# A helical minibinder against a putative phage metallopeptidase

The surface this binder covers combines a stretch of the target's strands, carrying arginines and aromatic side chains, with a largely hydrophobic helix and nearby loops. The target is a putative phage metallopeptidase domain-containing protein from Thermoprotei, possibly just one domain of it. The binder has 64 residues and three helices.

Target sequence: MIKYVRSRDGEDLLRDIVIILGLDYINLDRVRVVYSYGAKSKAIARIWAVPKIVIETFNLEPLYVIELVSERFDRLSNEDKIKVMIHEILHIPYKFSGGLRAHGRKVNSREVNKLYKKYIKLKEKRI

Starting binder sequence: MSSAEFLDLAADLIEADESGAMGREFFSLMDRAQANAGKGDPELDAELSRSFDDLYRRFEEAMQ

This is the structural model for those sequences.
């Protein structure tokens, strides 16, 4: 059976990446991170856009949940954990409008690596 | 209920529920809602709306 647990560490990492990279379109109050245990997915992480029907039912603004698949994510190096998180962030549309960007020109390993290198460079300047 | 409160209520109850049942129910409904999004079936939409409303009512009761 799958179990989900709120990931405060994952939320801290998300905040750090967003702040360091200056990703101003990300509203951190409307994104949460969870760990999953016992998931059947082969993915390392998954992003959930809260569906439109839920947004309408509760009169909400766009919301996202990032799922970290513990069995695959926990064994990653710190570098790869940051890259995985950047990848999930890239699925969030530039205007924070709801829904998800598909893989392609804006969501791919080249873009992730570019942002990772920027993150490391900026983080080093902050000590 | 604000948008942040919506997510926090689910995340906090998912964390507190050692059985894992609340988390499974929440993400099962999320998965069903995503699968239905492209179909345009208003009866399924209404059912999902009621299911989420019922789930969140139970979440609020659990916090008391």
């Amino acid at each position: 059976m799958i179990k989900y647990v709120r990931s405060r560490d994952g939320e801290d990492l998300l905040r750090d990446i967003v702040i360091i990279l200056g990703l101003d379109y990300i509203n951190l109050d409307r994104v949460r991170v969870v760990y999953s245990y016992g998931a059947k997915s082969k993915a390392i992480a998954r992003i959930w856009a809260v569906p439109k029907i839920v947004i309408e039912t509760f009169n909400l603004e766009p919301l996202y949940v990032i799922e970290l698949v513990s069995e695959r994510f926990d064994r990653l190096s710190n570098e790869d954990k940051i890259k995985v998180m950047i990848h999930e962030i890239l699925h969030i549309p530039y205007k924070f409008s709801g829904g998800l960007r598909a893989h392609g020109r804006k969501v791919n390993s080249r873009e992730v690596n570019k942002l990772y290198k920027k993150y490391i460079k900026l983080k080093e300047k902050r000590i | 209920m604000s948008s942040a409160e919506f997510l926090d209520l689910a995340a906090d109850l998912i964390e507190a529920d050692e059985s894992g049942a609340m988390g499974r129910e929440f993400f099962s409904l999320m998965d069903r809602a995503q699968a239905n999004a492209g179909k345009g079936d208003p009866e399924l939409d209404a059912e999902l709306s009621r299911s989420f409303d019922d789930l969140y009512r139970r979440f609020e009761e659990a916090m008391q």

All structures and binding changes here are computed, and none is measured in the lab. Each mutant is built on the best design so far, called the current lead, and compared with it.

## The central hydrophobic face

Let's talk about F6M in the binder's first helix. It is predicted to hurt binding badly. F6 nestles among the target's V54, F58, L60 and L63, whereas the mutant cannot be placed on the target with confidence. Methionine is also hydrophobic, so the site probably needs the breadth and rigidity of a ring.

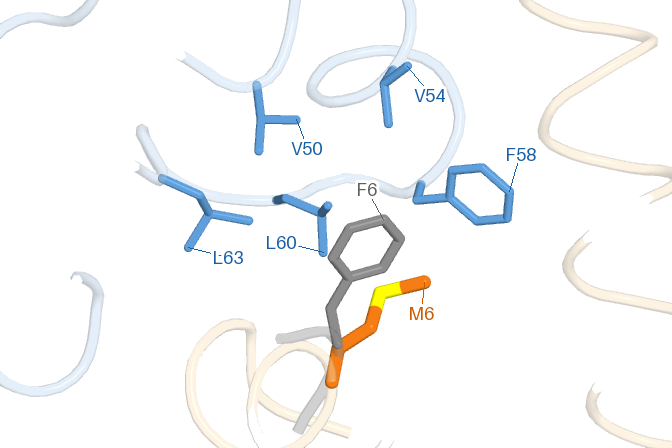
F6M beside the target's V54, F58, L60 and L63, with the old side chain gray, the new one orange and target residues blue. Dashes in these pictures mark polar contacts in a single prediction; the discussion ignores those that don't recur across predictions.

With F27I in the second helix, the binder is predicted to fall far short of the current lead. F27 lies against the target's Y4, V34, W48 and V65, and no dependable arrangement emerges for the mutant. Isoleucine, shorter and branched near the backbone, likely cannot span this patch as a flat ring does.

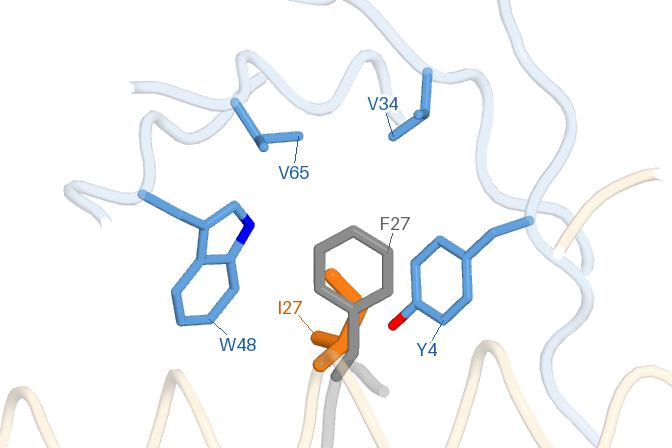
F27I with the target's Y4, V34, W48 and V65.

The complex bearing M30R is likely much looser than that of the current lead. The binder's M30 rests on the target's W48, V50 and P51; with arginine, the docking becomes uncertain. A plausible cause is the cost of stripping water from a charge to press it against nonpolar side chains.

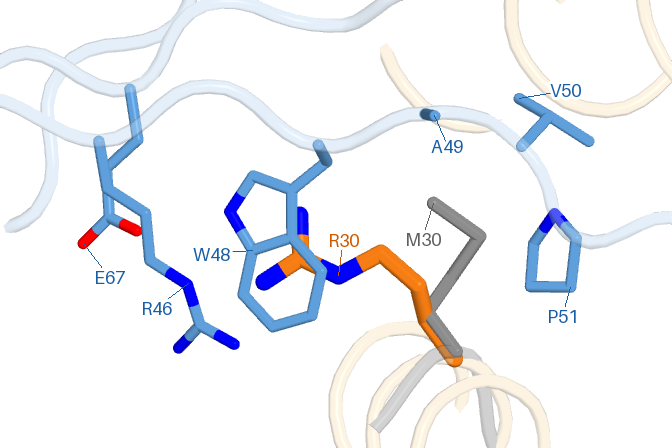
M30R overlaid on the earlier design's pose, near the target's W48, V50 and P51.

## Along the target's helix

Introduced into the current lead, D53Q produces a predicted gain in binding. In the binder's third helix, D53 only grazes the target's F58, while Q53 settles against the target's T57. Glutamine is longer and uncharged, which may let it lie more comfortably along this fairly nonpolar helix. The swap is carried forward.

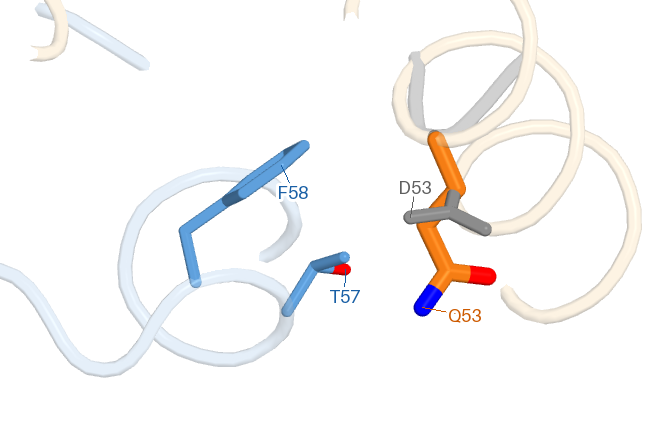
D53Q with the target's T57 and F58.

For the D45S mutant, binding probably stays about the same. The binder's D45 leans on the target's I53, which the smaller serine hardly reaches. That contact apparently contributes little, and the current lead keeps D45.

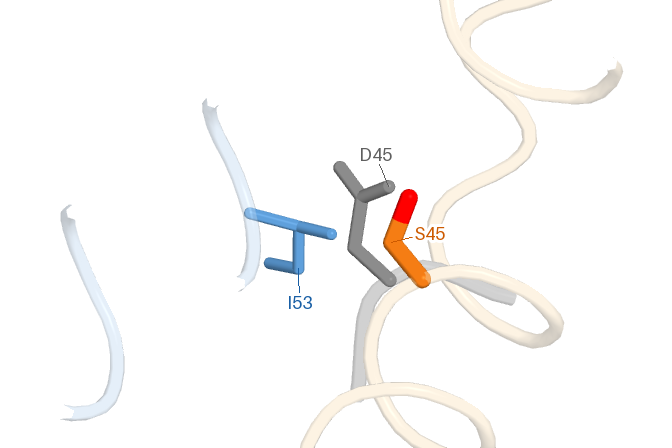
D45S with the target's I53.

Consider Y56K, which is predicted to hurt binding. Both tyrosine and lysine lie against the target's F58, and in the mutant the binder's Q53 touches F58 too. The contact survives, but a thin, charged chain is presumably a poorer partner for F58 than another ring.

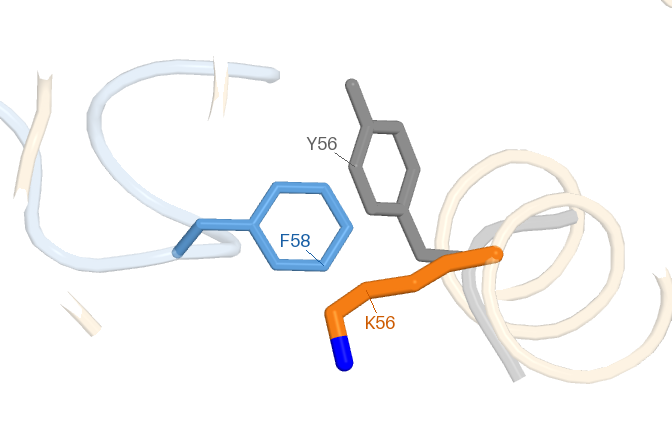
Y56K with the target's F58.

## Around the rim

Carrying I14K+E18Q, the binder is predicted to perform far below the current lead. The binder's I14 sits on the target's Y4 and V5, and its loop residue E18 just brushes the target's K3. The mutant has no reliable placement. Trading a hydrophobic contact for a positive charge beside a basic strand is a reasonable suspect, though neither swap is tested alone.

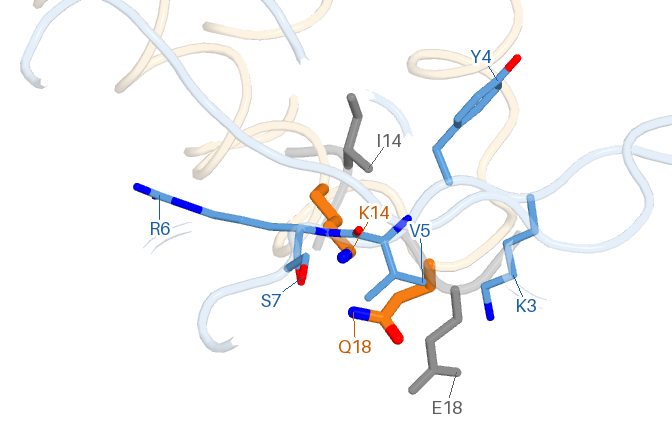
I14K+E18Q overlaid on the earlier design's pose, along the target's K3, Y4, V5 and R6.

With S3F, the complex is likely far looser than with the current lead. The binder's S3 tucks against the target's R30 and L63 and hydrogen-bonds to the backbone of the target's E61. The mutant's position on the target is uncertain. Phenylalanine cannot make that bond and is probably too bulky for the corner.

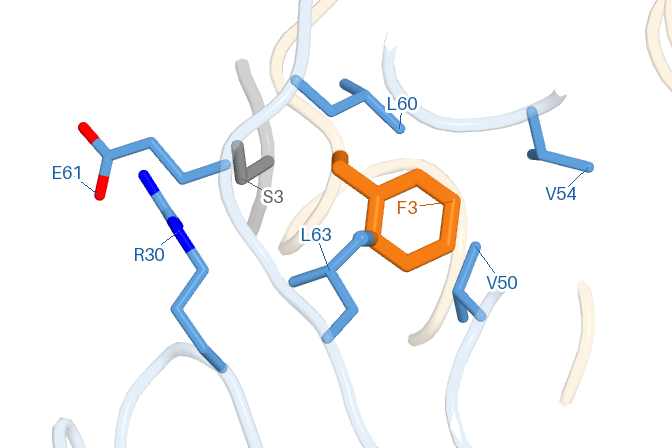
S3F with the target's R30, L60, E61 and L63.

Added to the current lead, M30F+Q53R produces a predicted loss in binding. The binder's F30 touches the same target residues as methionine: W48, V50 and P51. Its R53 stays against the target's T57 and adds a hydrogen bond to that residue's backbone. These contacts do not explain the loss, and either swap could be responsible.

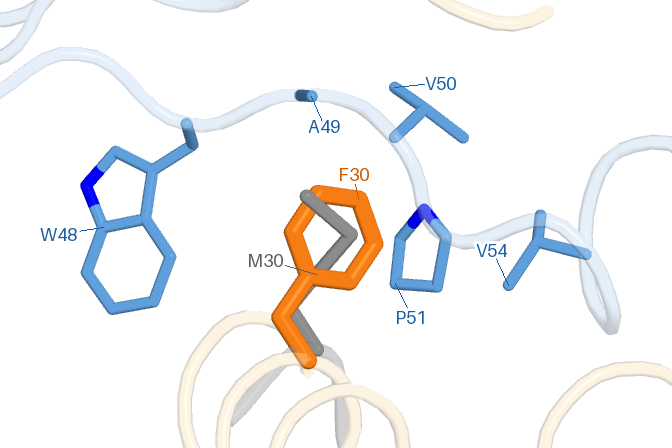
M30F with the target's W48, V50 and P51.

For the R24Y mutant, binding probably remains much as it is. The binder's R24 lies on the target's M1 and I2 and hydrogen-bonds to the I2 backbone. Tyrosine keeps the packing without the bond, while the binder's S49 picks up the target's I53. The bond thus seems dispensable here, but the current lead retains R24.

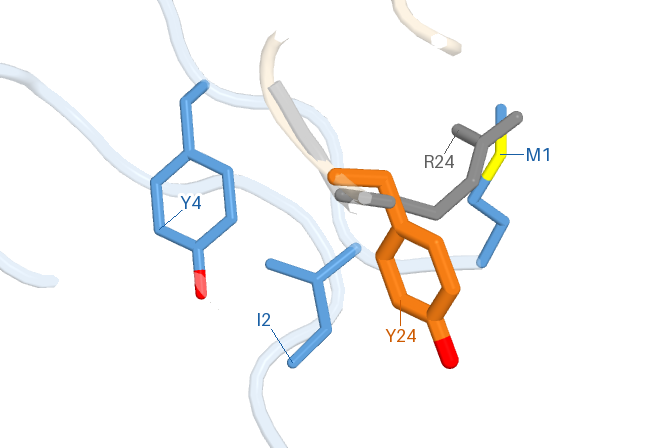
R24Y with the target's M1, I2 and Y4.

Let's turn to E18P+Y56F, which is not predicted to change binding appreciably. The binder's P18 skims the target's K3 as glutamate did, and its F56 stays on the target's F58. Elsewhere, the binder's M1 and S49 gain contacts with the target's F58 and I53, respectively. At the target's R6, a salt bridge from the binder's D12 disappears and a backbone hydrogen bond with the binder's E15 appears. Alongside Y56K, this suggests that the ring at 56 matters more than its hydroxyl. Neither swap is kept.

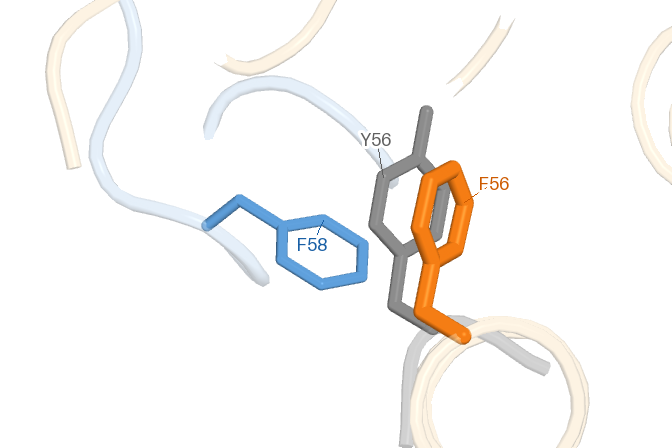
Y56F with the target's F58.

With E18D, the binder is predicted to perform like the current lead, which stays unchanged. Aspartate, too, only skims the target's K3. The target's R6 again loses the binder's D12 and gains its E15, while the binder's M1 and I14 reach the target's F58 and V34, respectively. The side chain at 18 appears to matter little.

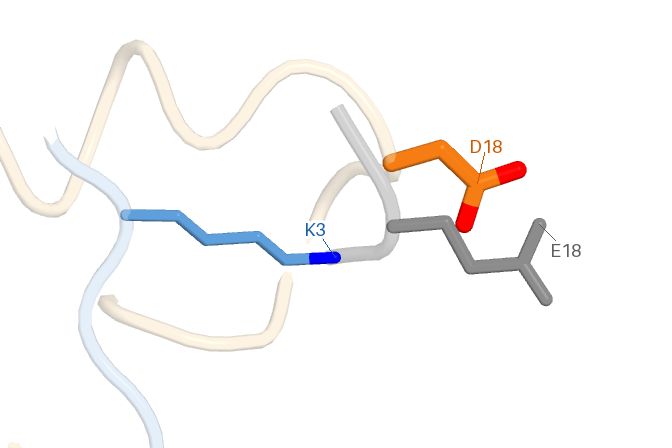
E18D with the target's K3.

## The first helix and its surroundings

The complex bearing A11I is likely tighter than that of the current lead. The binder's A11 touches only the target's R6, whereas isoleucine also reaches the target's R32 and V34. The binder's nearby L7 gives up the target's R30 and V31 and gains V65. Arginines have hydrocarbon stems beneath their charged tips, and isoleucine probably fills spare room between those stems and V34. A11I joins D53Q in the current lead.

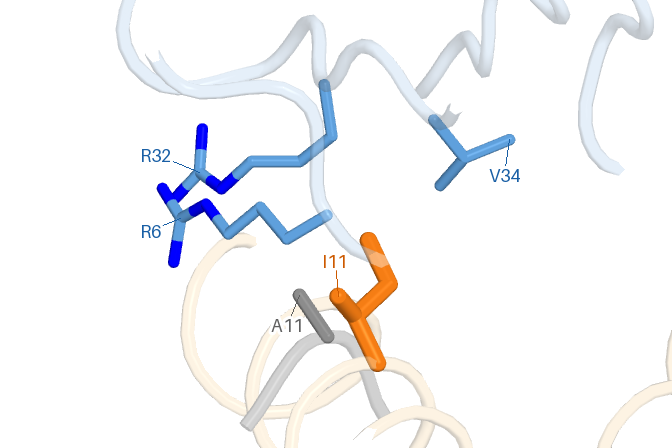
A11I with the target's R6, R32 and V34.

Introducing S3Y+F52Y produces a large predicted loss in binding. The binder's Y3 lies against the target's D29, R30 and L63, but serine's hydrogen bond to the target's E61 backbone is gone. The binder's Y52 keeps phenylalanine's contacts with the target's V54 and F58. Together with S3F, this points to trouble with a large ring at position 3, although a hydroxyl in the nonpolar site at 52 could also contribute.

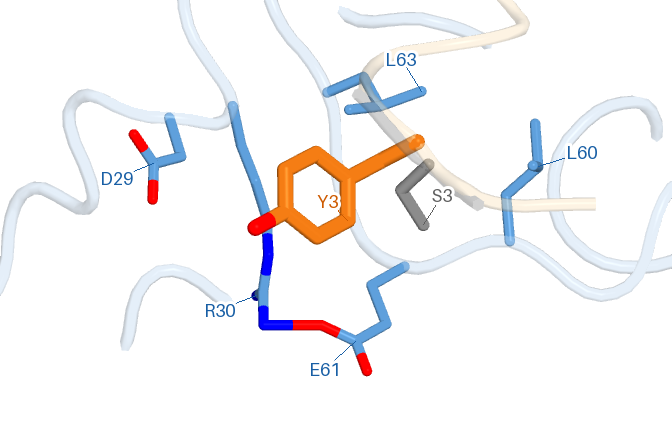
S3Y with the target's D29, R30, E61 and L63.

For the M1V mutant, binding probably deteriorates. The binder's M1 lightly touches the target's F58 and L60, and valine keeps only a faint contact with L60. Methionine's reach may be useful, but such marginal contacts hardly explain the result.

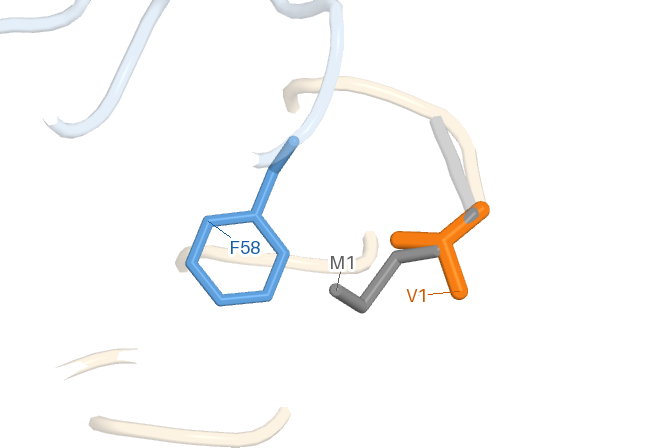
The binder's M1V with the target's F58.

Now take E15D+Q34N, which is predicted to help binding. The binder's E15 rests on the target's V5, while the shorter D15 lies against the target's R6 and hydrogen-bonds to its backbone. In the second helix, Q34 grazes the target's R46, I47, W48, A49 and L100, and N34 is similarly peripheral, near W48, A49 and P51. The binder's I11 also gains the target's V65. An acid suits the basic R6 strand, but the benefit cannot be assigned to either swap alone. Both are carried forward.

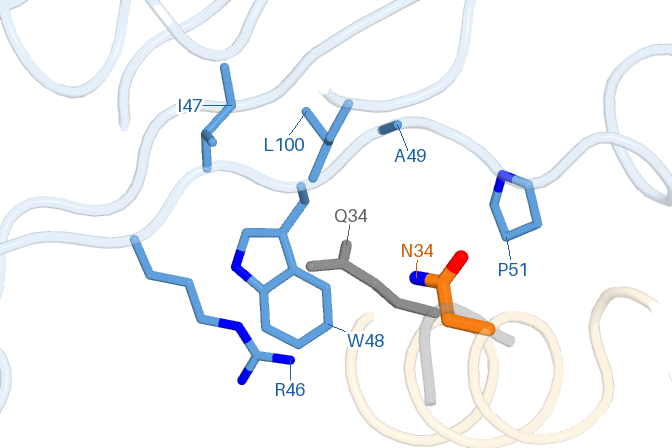
Q34N with the target's R46, W48, A49 and P51.

With L7R+D12F, the binder is predicted to do far worse than the current lead. The binder's L7 fits against the target's R32, L63 and V65, and its D12 forms a salt bridge with the target's R6. No trustworthy complex emerges for the mutant. The pair puts a positive charge in a hydrophobic seat beside an arginine and removes an acidic partner for R6; either change could be costly.

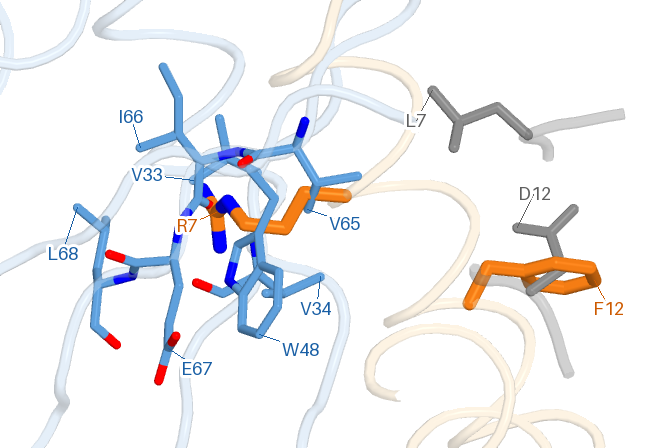
L7R+D12F overlaid on the earlier design's pose, near the target's V34, W48 and V65.

## What this surface asks of a binder

The best design overall carries A11I+E15D+Q34N+D53Q. It is predicted to bind far better than the starting binder, and its interface is modelled with confidence.

Final binder sequence: MSSAEFLDLAIDLIDADESGAMGREFFSLMDRANANAGKGDPELDAELSRSFQDLYRRFEEAMQ

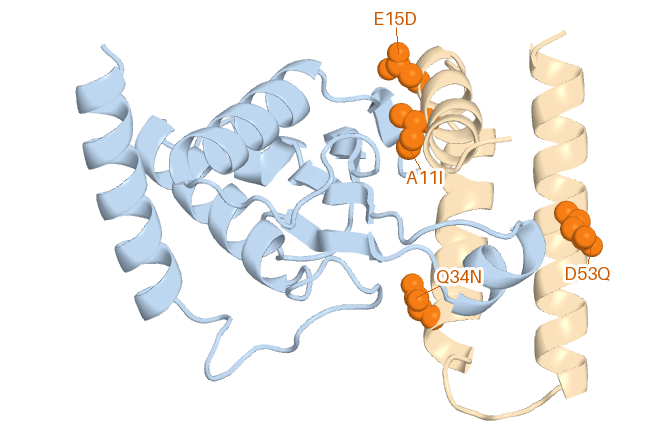
The final complex, with the target pale blue, the binder pale orange and side chains that differ from the start shown as orange spheres.

The predictions favor a hydrophobic center built on the binder's F6, against the target's V54, F58 and L60, and its F27, against the target's Y4, W48 and V65. They favor methionine over arginine at binder position 30, a ring at 56 beside the target's F58, and isoleucine over alanine at 11. The binder's L7, I14 and F52 extend this nonpolar face, though they are changed only in paired swaps.

Around that center, the favored design offers acids to the target's arginines: D8 to R6 and R32, D12 and D15 to R6, and D31 to R46. Their individual contributions remain untested. Binder position 3 appears to need a small side chain that can hydrogen-bond to the target's E61 backbone, and glutamine is preferred to aspartate at 53, beside the target's T57. Binder positions 18, 24 and 45 tolerate some variation.

The predictions argue against giving up the central phenylalanines, crowding position 3 with a ring, shortening the binder's M1 to valine, or placing positive charges where the target offers hydrophobic packing.